Designing a minibinder against a Streptomyces histidine kinase/HSP90-like ATPase domain-containing protein

Target sequence: MPSSADAATASPENHTGAHEVVTPLMTLRTEVEPAFEWIVAMMAGADVGSLARERVRSALMDGHWQGNLDKAARLADKLVDNAVNHGAAFPDGTITLRLMVDANTRELLIEVQDAFRDFPGFADVANQSGSVAGRPKGLWWVAYYKGRLSWGLKKNADGEVVGKKVQVILPAV

Starting binder sequence: SEEELRYLATLNQEELSELEAKYLRQLEALHREVAAAKAAGMSPAQAADFERREDEIVDRLDRPSNESKKQEREEAAREQRQ

This is the structural model for those sequences.
């Protein structure tokens, strides 16, 4: 089954330097077709997080994913808000939300694509404690739900970098 | 509810922060309870109950956090116009 060209071409150059903890982008490295895949473009607006939450719950219910739908929806909400607040919309005013269930592990991949070509502070965000002693802002929720955060560059068909992909892998259990 | 969201919109940053702190303390207390149950051999029924209670607290925490973030965005927008 063909994935989008973006998913197939997004081998992360962001993994070539000094090695922080690196989480491979699941979609970019697997040859196995997903058990479920769903993708939507969303207008980057103030209420996009709540809309993403509703859409993710519905899509995963229809796709019969076995994990906690509320956790997935909340993470999608926070990833989308991060793209709007700290990333950039594409020229058409949208960002992209993608869901994929790995056929082997049944883990959920939540991916948000935006037009900002960098993730400053990724290591701090990816390594932060999900403890309740910290303030629960933005992507703190990824650590709280024990998701695995990763990112890579998004390239168009000509190989030009047009943005980034931010991914969270959430276990089914 | 709509009524709760309207109420939250009337609060200033200090009031929203106090509400967040209240729910964070509840979540912290739940986590301590969960840790104790795990050490004692937590049953599946206990795990399900802890998850339900966690979800409730998280929902209550999320709303003032979202309102606080919304107010920050609105303030930043006003400052850029000046």
């Amino acid at each position: 089954m063909p994935s989008s060209a973006d998913a197939a071409t997004a081998s992360p150059e962001n993994h070539t330097g000094a090695h922080e903890v690196v989480t491979p982008l699941m979609t970019l490295r697997t040859e196995v077709e997903p058990a479920f895949e769903w993708i939507v473009a969303m207008m980057a607006g103030a209420d996009v997080g709540s809309l993403a939450r509703e859409r993710v719950r519905s899509a995963l219910m229809d796709g019969h994913w076995q994990g906690n739908l509320d956790k997935a929806a909340r993470l999608a909400d926070k990833l989308v808000d991060n793209a709007v607040n700290h990333g950039a919309a594409f020229p058409d005013g949208t960002i992209t939300l993608r869901l994929m269930v790995d056929a082997n592990t049944r883990e959920l991949l939540i991916e948000v694509q935006d037009a900002f070509r960098d993730f400053p502070g990724f290591a701090d965000v990816a390594n932060q404690s999900g403890s309740v002693a910290g303030r629960p802002k933005g992507l703190w929720w990824v650590a709280y739900y024990k998701g695995r955060l990763s990112w890579g560059l998004k390239k168009n068909a000509d190989g030009e970098v047009v943005g980034k992909k931010v991914q969270v892998i959430l276990p089914a259990v | 509810s709509e009524e709760e969201l309207r109420y939250l919109a009337t609060l200033n940053q200090e009031e929203l922060s106090e509400l967040e702190a209240k729910y964070l303390r509840q979540l912290e207390a739940l986590h301590r309870e969960v840790a104790a149950a795990k050490a004692a051999g937590m049953s599946p029924a206990q795990a399900a109950d802890f998850e339900r209670r966690e979800d409730e607290i998280v929902d209550r925490l999320d709303r003032p956090s979202n309102e606080s973030k919304k107010q920050e965005r609105e303030e930043a927008a006003r400052e850029q116009r000046q």

Every structure here is generated by a model, and every effect on binding is predicted from those structures rather than measured.

1. Is E28I/N66E/K69L harmful or helpful? Harmful, the prediction says. On the binder's second helix, Ile28 rests against the target's Val132, as Glu28 did. On the third helix, Asn66 had a hydrogen bond to the target's Lys78 that Glu66 does not replace, and position 69 makes no lasting contact as either Lys or Leu. The binder also settles differently, bringing its Arg63 near the target's like-charged Arg53. The lost bond and this repulsion may both contribute, but the edits cannot be judged separately. The starting design remains the reference.

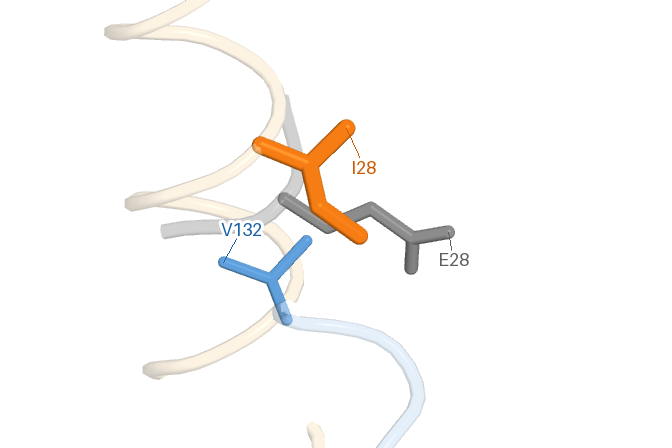
E28I beside the target's Val132, with the old side chain in gray, the new one in orange and target residues in blue. Throughout, dashed lines are the polar contacts of just the one model drawn; some don't hold up in repeat predictions, and the text doesn't count them.

2. Is predicted binding preserved, improved, or reduced following D62N? Greatly reduced. Asp62, on the binder's third helix, forms salt bridges with the target's Arg53, Arg74 and Lys78. With Asn there, the model cannot place the binder reliably. Asn is almost the same size as Asp but carries no charge, so we can infer that this positive cluster needs a negative partner. The edit is dropped.

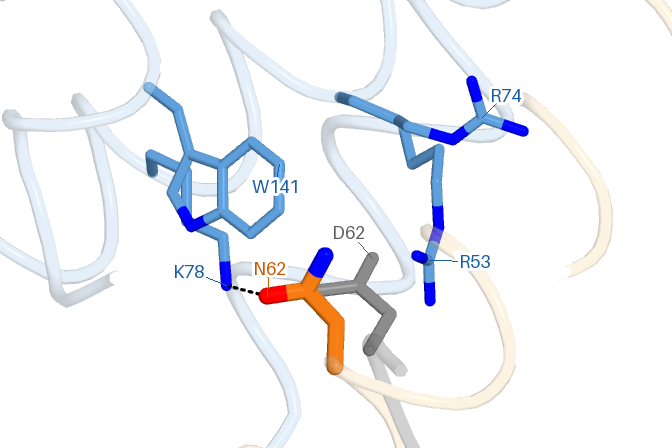
D62N with the target's Arg53, Arg74, Lys78 and Trp141.

3. Is L61Q expected to be a gain-of-affinity substitution? No, predicted affinity falls sharply. The binder's Leu61 lies against the target's Pro136 and Trp141, whose rings offer a nonpolar surface. The Gln variant has no dependable bound arrangement to inspect. A likely explanation is that an amide gives up water to enter this site and gets little in return. Leu61 stays.

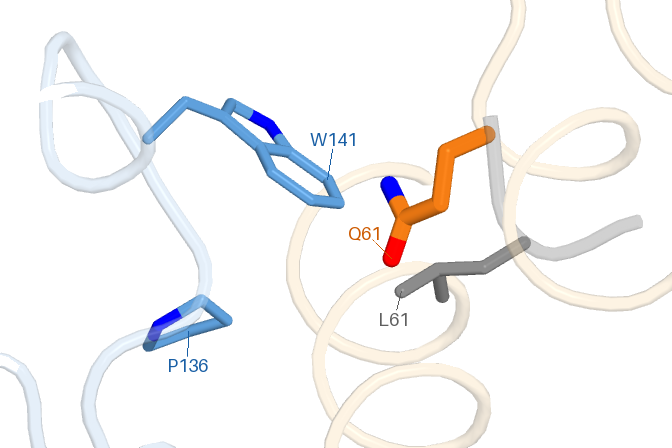
L61Q with the target's Pro136 and Trp141.

4. Is it true that E20K would leave binding unaffected? No, binding is predicted to drop. Glu20, on the binder's second helix, makes a salt bridge with Arg135 in a target loop, while Lys20 finds no stable partner. Reversing the charge removes an attraction and probably makes this part of the binder less welcome beside a positive loop. The reference is unchanged.

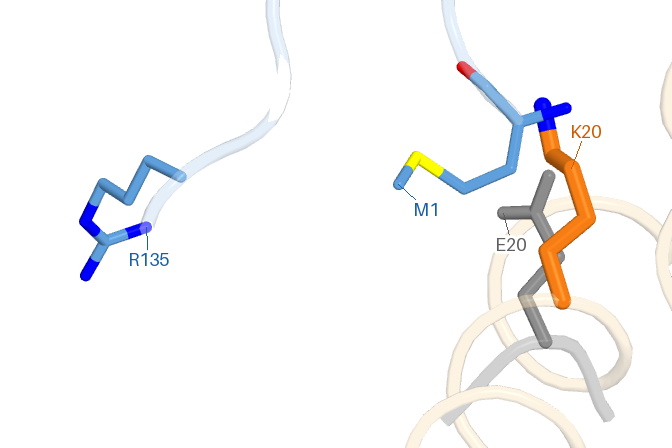
E20K with the target's Met1 and Arg135.

5. What consequence does V58A have for binding? Modelled binding becomes stronger. Val58, on the binder's third helix, touched the target's Arg74 and Trp141, and Ala58 keeps only the Trp141 contact. Elsewhere, the binder's Leu24 now reaches the target's Trp140, and its Asp59 gains a salt bridge with the target's Arg53. The smaller side chain may let the helices seat more comfortably, and Ala also favors a helix more than Val does. This design becomes the reference.

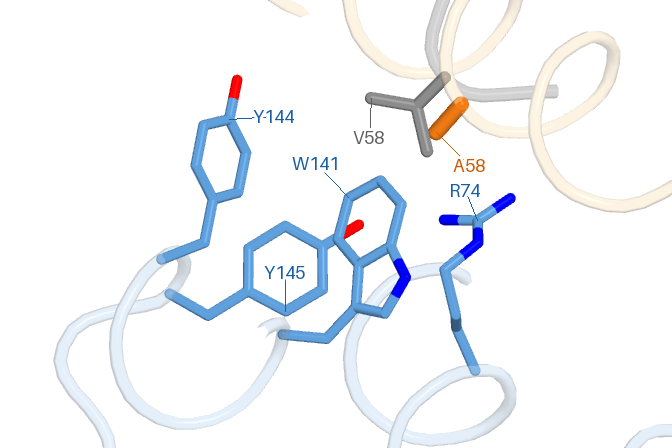
V58A with the target's Arg74, Trp141, Tyr144 and Tyr145.

6. Does E54T harm or help? It harms predicted binding a great deal. Glu54, on the binder's third helix, both lies against the target's Tyr144 and hydrogen-bonds to it. With Thr, no convincing complex emerges. Thr can form hydrogen bonds too, but it is shorter, uncharged and branched near the backbone, so it probably cannot meet the tyrosine as Glu does. Glu54 is retained.

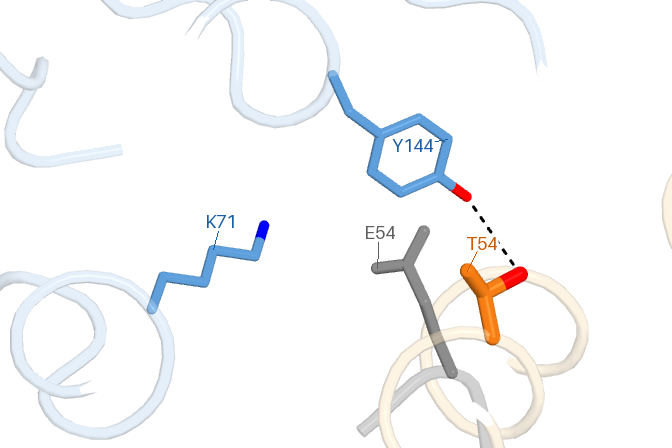
E54T with the target's Lys71 and Tyr144.

7. Is binding preserved, improved, or reduced following A21D/A58E/L61M? Much reduced, by the prediction. The binder's Asp21 gains a salt bridge with the target's Arg135, where Ala had no regular contact. Glu58 keeps the contact with the target's Trp141, forms a salt bridge with Arg74, and both touches and hydrogen-bonds to Tyr144 and Tyr145. Met61 meets the same Pro136 and Trp141 as Leu did. These contacts do not explain the loss. Burying a large, charged side chain at 58 may be costly, which would fit Ala's advantage over Val, but no edit is isolated here. None is kept.

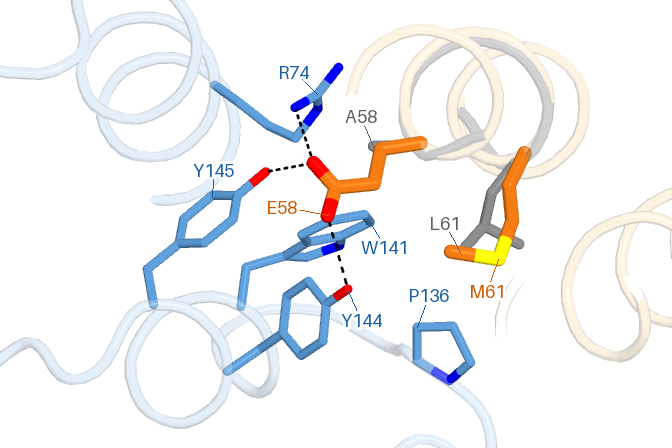
A58E and L61M with the target's Arg74, Pro136, Trp141, Tyr144 and Tyr145.

8. Does L27V/D59W/L61K bring a gain of affinity? No, computed affinity drops steeply, and the binder's position becomes uncertain. In the reference, the binder's Leu27 touches the target's Val132 and Tyr144, Asp59 pairs with Arg53 and Arg74, and Leu61 covers Pro136 and Trp141. The edits shorten the first side chain, replace the second with a bulky neutral ring, and put a charge on the third. Lys61 is a plausible culprit given the result with Gln, though any of them could contribute. The reference stands.

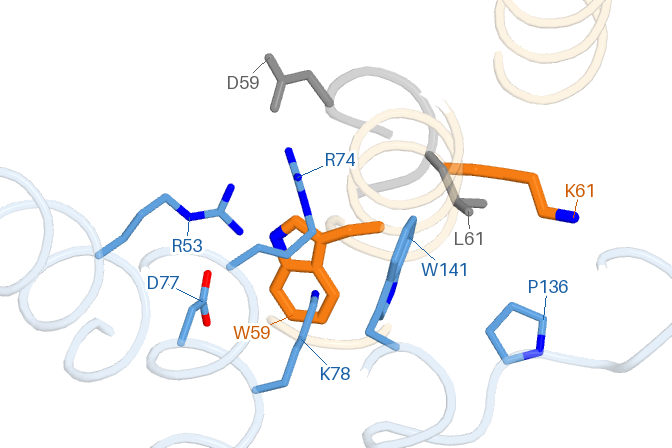
L61K and D59W, laid onto the earlier design's pose, with the target's Arg53, Arg74, Asp77, Lys78, Pro136 and Trp141.

9. Would S17Q/D55I/D62N leave binding unaffected? No, a large drop is predicted. In the reference, the binder's Ser17 only grazes the target's Arg135, Asp55 sits near the like-charged Asp70, and Asp62 engages Arg53, Arg74 and Lys78. The variant yields no trustworthy complex. Since D62N did the same alone, losing that charge could account for the result, and we learn little about Gln17 or Ile55. All of these edits are set aside.

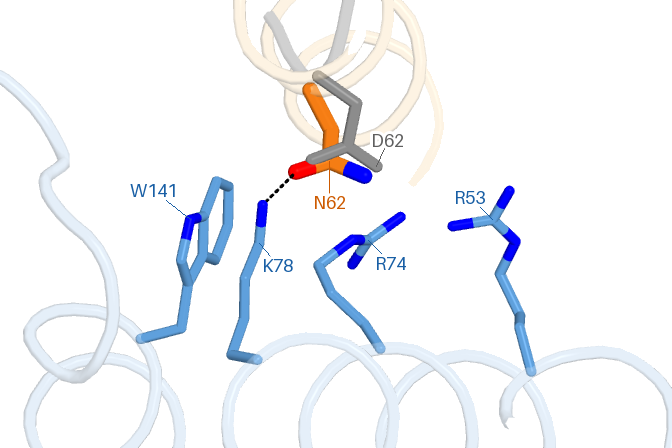
D62N with the target's Arg53, Arg74, Lys78 and Trp141.

10. What does L24D/L61I do to binding? It becomes far weaker in the model, which finds no clear way to seat the binder. The binder's Leu24 had rested on the target's Pro136 and Trp140, and Leu61 on Pro136 and Trp141, so both helices shared the proline. Asp would bring a charge to this nonpolar patch, while Ile keeps the hydrophobic character but changes the shape. Asp24 seems the harsher change, although the pair does not let us prove it. Both leucines remain.

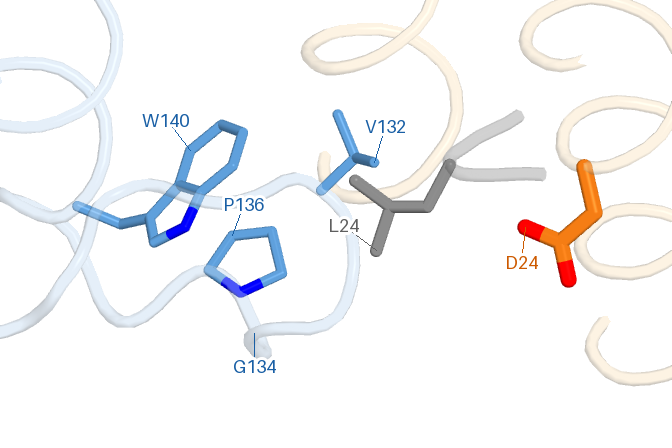
L24D, laid onto the earlier design's pose, with the target's Val132, Gly134, Pro136 and Trp140.

11. Is D62E harmful or helpful? Helpful, according to the prediction. The binder's Glu62 keeps the salt bridges with the target's Arg53, Arg74 and Lys78, and its longer chain also lies along Arg74 and Lys78. It comes near the target's negative Asp77, and the binder's Asp59 loses its bridge to Arg53, but the balance is favorable. The extra methylene group probably adds a snugger fit while preserving the charge that Asn lacked. This is the new reference.

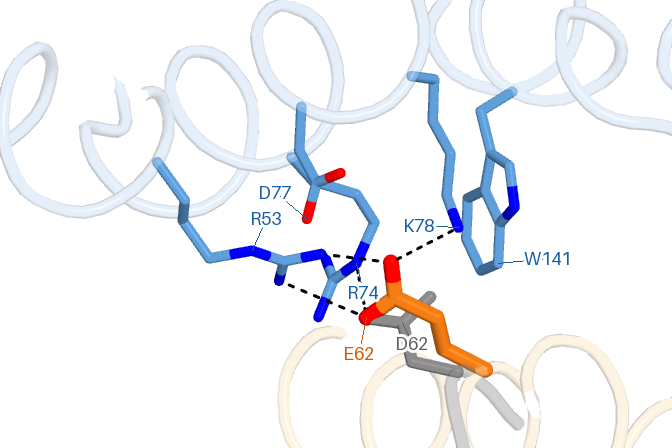
D62E with the target's Arg53, Arg74, Asp77, Lys78 and Trp141.

12. Is modelled binding preserved, improved, or reduced following S17Q/D55M? Improved. The binder's position 17 has no persistent contact before or after. Asp55 had a hydrogen bond to the target's Asn68 but lay close to the negative Asp70, whereas Met55 nestles against Asp70 and Lys71. The binder's Glu54 loses a salt bridge with Lys71 along the way. Trading charge repulsion for a flexible, neutral contact is the likeliest source of the gain, though Met55 is not tested alone. Both edits pass into the reference.

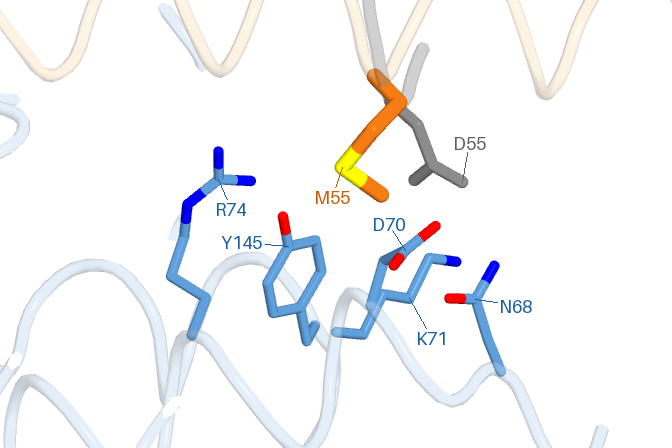
D55M with the target's Asn68, Asp70, Lys71, Arg74 and Tyr145.

13. Is E20M/S65A/K69S a gain-of-affinity change? Yes, predicted affinity improves. In this reference the binder's Glu20 merely brushes the target's Lys137, so it has little to lose, and Met20 settles onto Pro136. Ala65, like Ser before it, is only lightly in touch with Pro136 and Lys137. Ser69 gives up the salt bridge that Lys69 made with the target's Asp81 and just skims Lys137, while the binder's Leu27 loses contact with Val132. Extra nonpolar cover for Pro136 may outweigh these losses, but the credit belongs to the set. All three edits are carried forward.

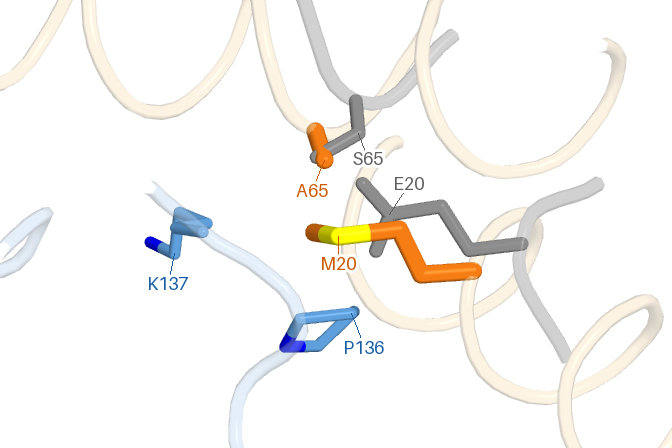
E20M and S65A with the target's Pro136 and Lys137.

14. Is it true that L27I/L61P/S68L would leave binding as it is? No, it is expected to fall a long way, with no reliable placement of the binder. In the reference, the binder's Leu27 touches the target's Tyr144, Leu61 meets Pro136 and Trp141, and Ser68 hydrogen-bonds to Lys137. A Leu side chain cannot make that bond, and Ile reshapes position 27. Pro61 is the chief suspect, because proline lacks the backbone hydrogen a helix needs and could distort a central part of the interface. The edits are discarded.

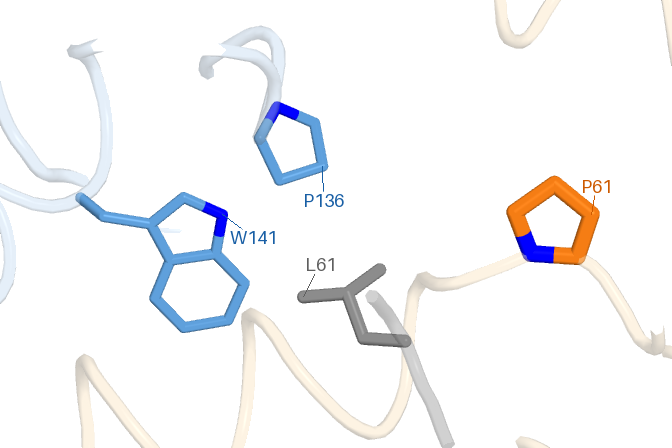
L61P, laid onto the earlier design's pose, with the target's Pro136 and Trp141.

15. What consequence does E54A/E62D have for binding? Predicted binding becomes much weaker. The binder's Ala54 loses Glu's hold on the target's Tyr144. Asp62 keeps the salt bridges and still lies along Arg74, but loses Glu's close fit against Lys78 and Trp141. The binder moves, its Met55 reaching the target's Tyr145 and its Arg73 reaching Ala46, while Leu24 leaves Val132 and both Ser68 and Glu72 let go of Lys137. Earlier single edits favored Glu at both positions, so each shortening probably costs something. The reference keeps both glutamates.

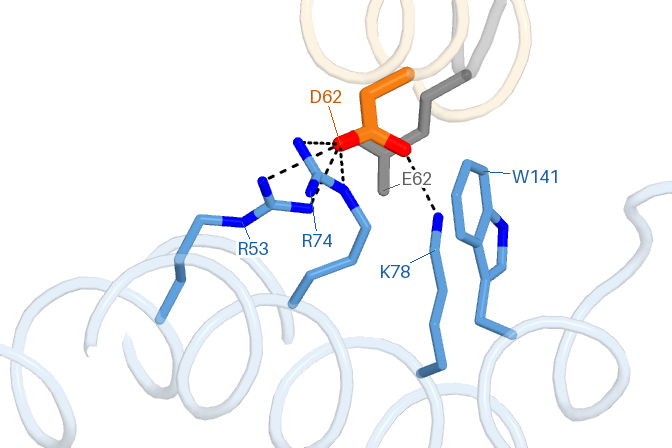
E62D with the target's Arg53, Arg74, Lys78 and Trp141.

16. Is L27V/M55K/S68W harmful or helpful? Very harmful, the model suggests. The binder's Val27 still touches the target's Tyr144, and Lys55 lies against Asp70 as Met did, without forming a salt bridge. Trp68 trades Ser's hydrogen bond to Lys137 for contact with Pro136. The binder is repositioned, and its second helix loses the contacts of Leu24 with Pro136 and Glu28 with Val132, as well as the hydrogen bond from His31 to Tyr144. The bulky Trp may crowd the loop, but the other edits could share the blame. None is adopted.

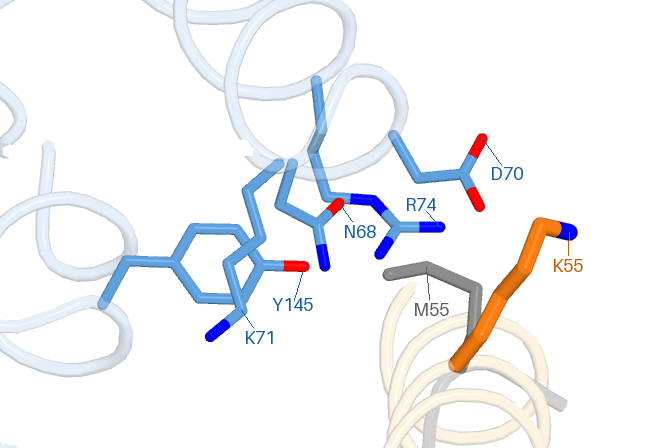
M55K with the target's Asn68, Asp70, Lys71, Arg74 and Tyr145.

The best design overall is design 13, which carries S17Q/E20M/D55M/V58A/D62E/S65A/K69S. It is predicted to bind far better than the starting design, and its interface is modelled with confidence.

Final binder sequence: SEEELRYLATLNQEELQELMAKYLRQLEALHREVAAAKAAGMSPAQAADFERREMEIADRLERPANESSKQEREEAAREQRQ

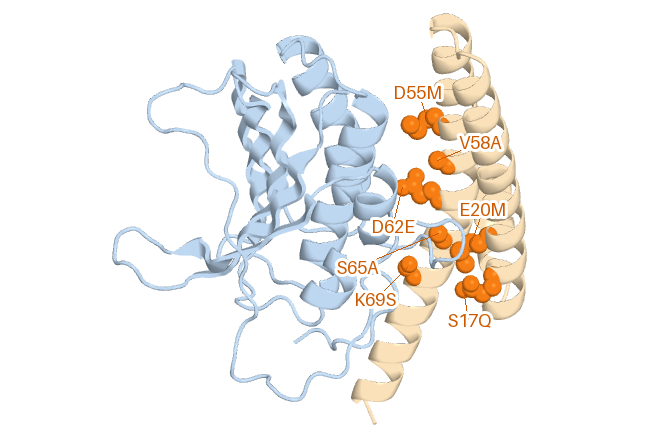
The whole final complex, with the target in pale blue, the binder in pale orange and the side chains that differ from the start as orange spheres.

What, then, does this target want from a binder? The predictions favor a negative side chain at binder position 62, with Glu preferred to Asp, facing the target's Arg53, Arg74 and Lys78. They favor Leu61 against Pro136 and Trp141, a small Ala58 beside Trp141, and Glu54 hydrogen-bonded to Tyr144. With less certainty, because the edits came in groups, they favor Leu24 and Met20 around Pro136, Leu27 on Tyr144, and a neutral Met55 beside Asp70. In the final model, the binder's His31 also bonds to Tyr144, Asp59 to Arg74, Asn66 to Lys78, Ser68 to Lys137, and Glu72 to Arg135 and Lys137.

The predictions disfavor removing the charge at 62, shortening 54, placing a polar residue at 61, and putting a positive charge at 20. Designs with a charge at 24, proline at 61, or a larger residue at 58 or 68 also fare poorly, though always alongside other edits. Throughout, a good fit appears to matter more than a long tally of contacts.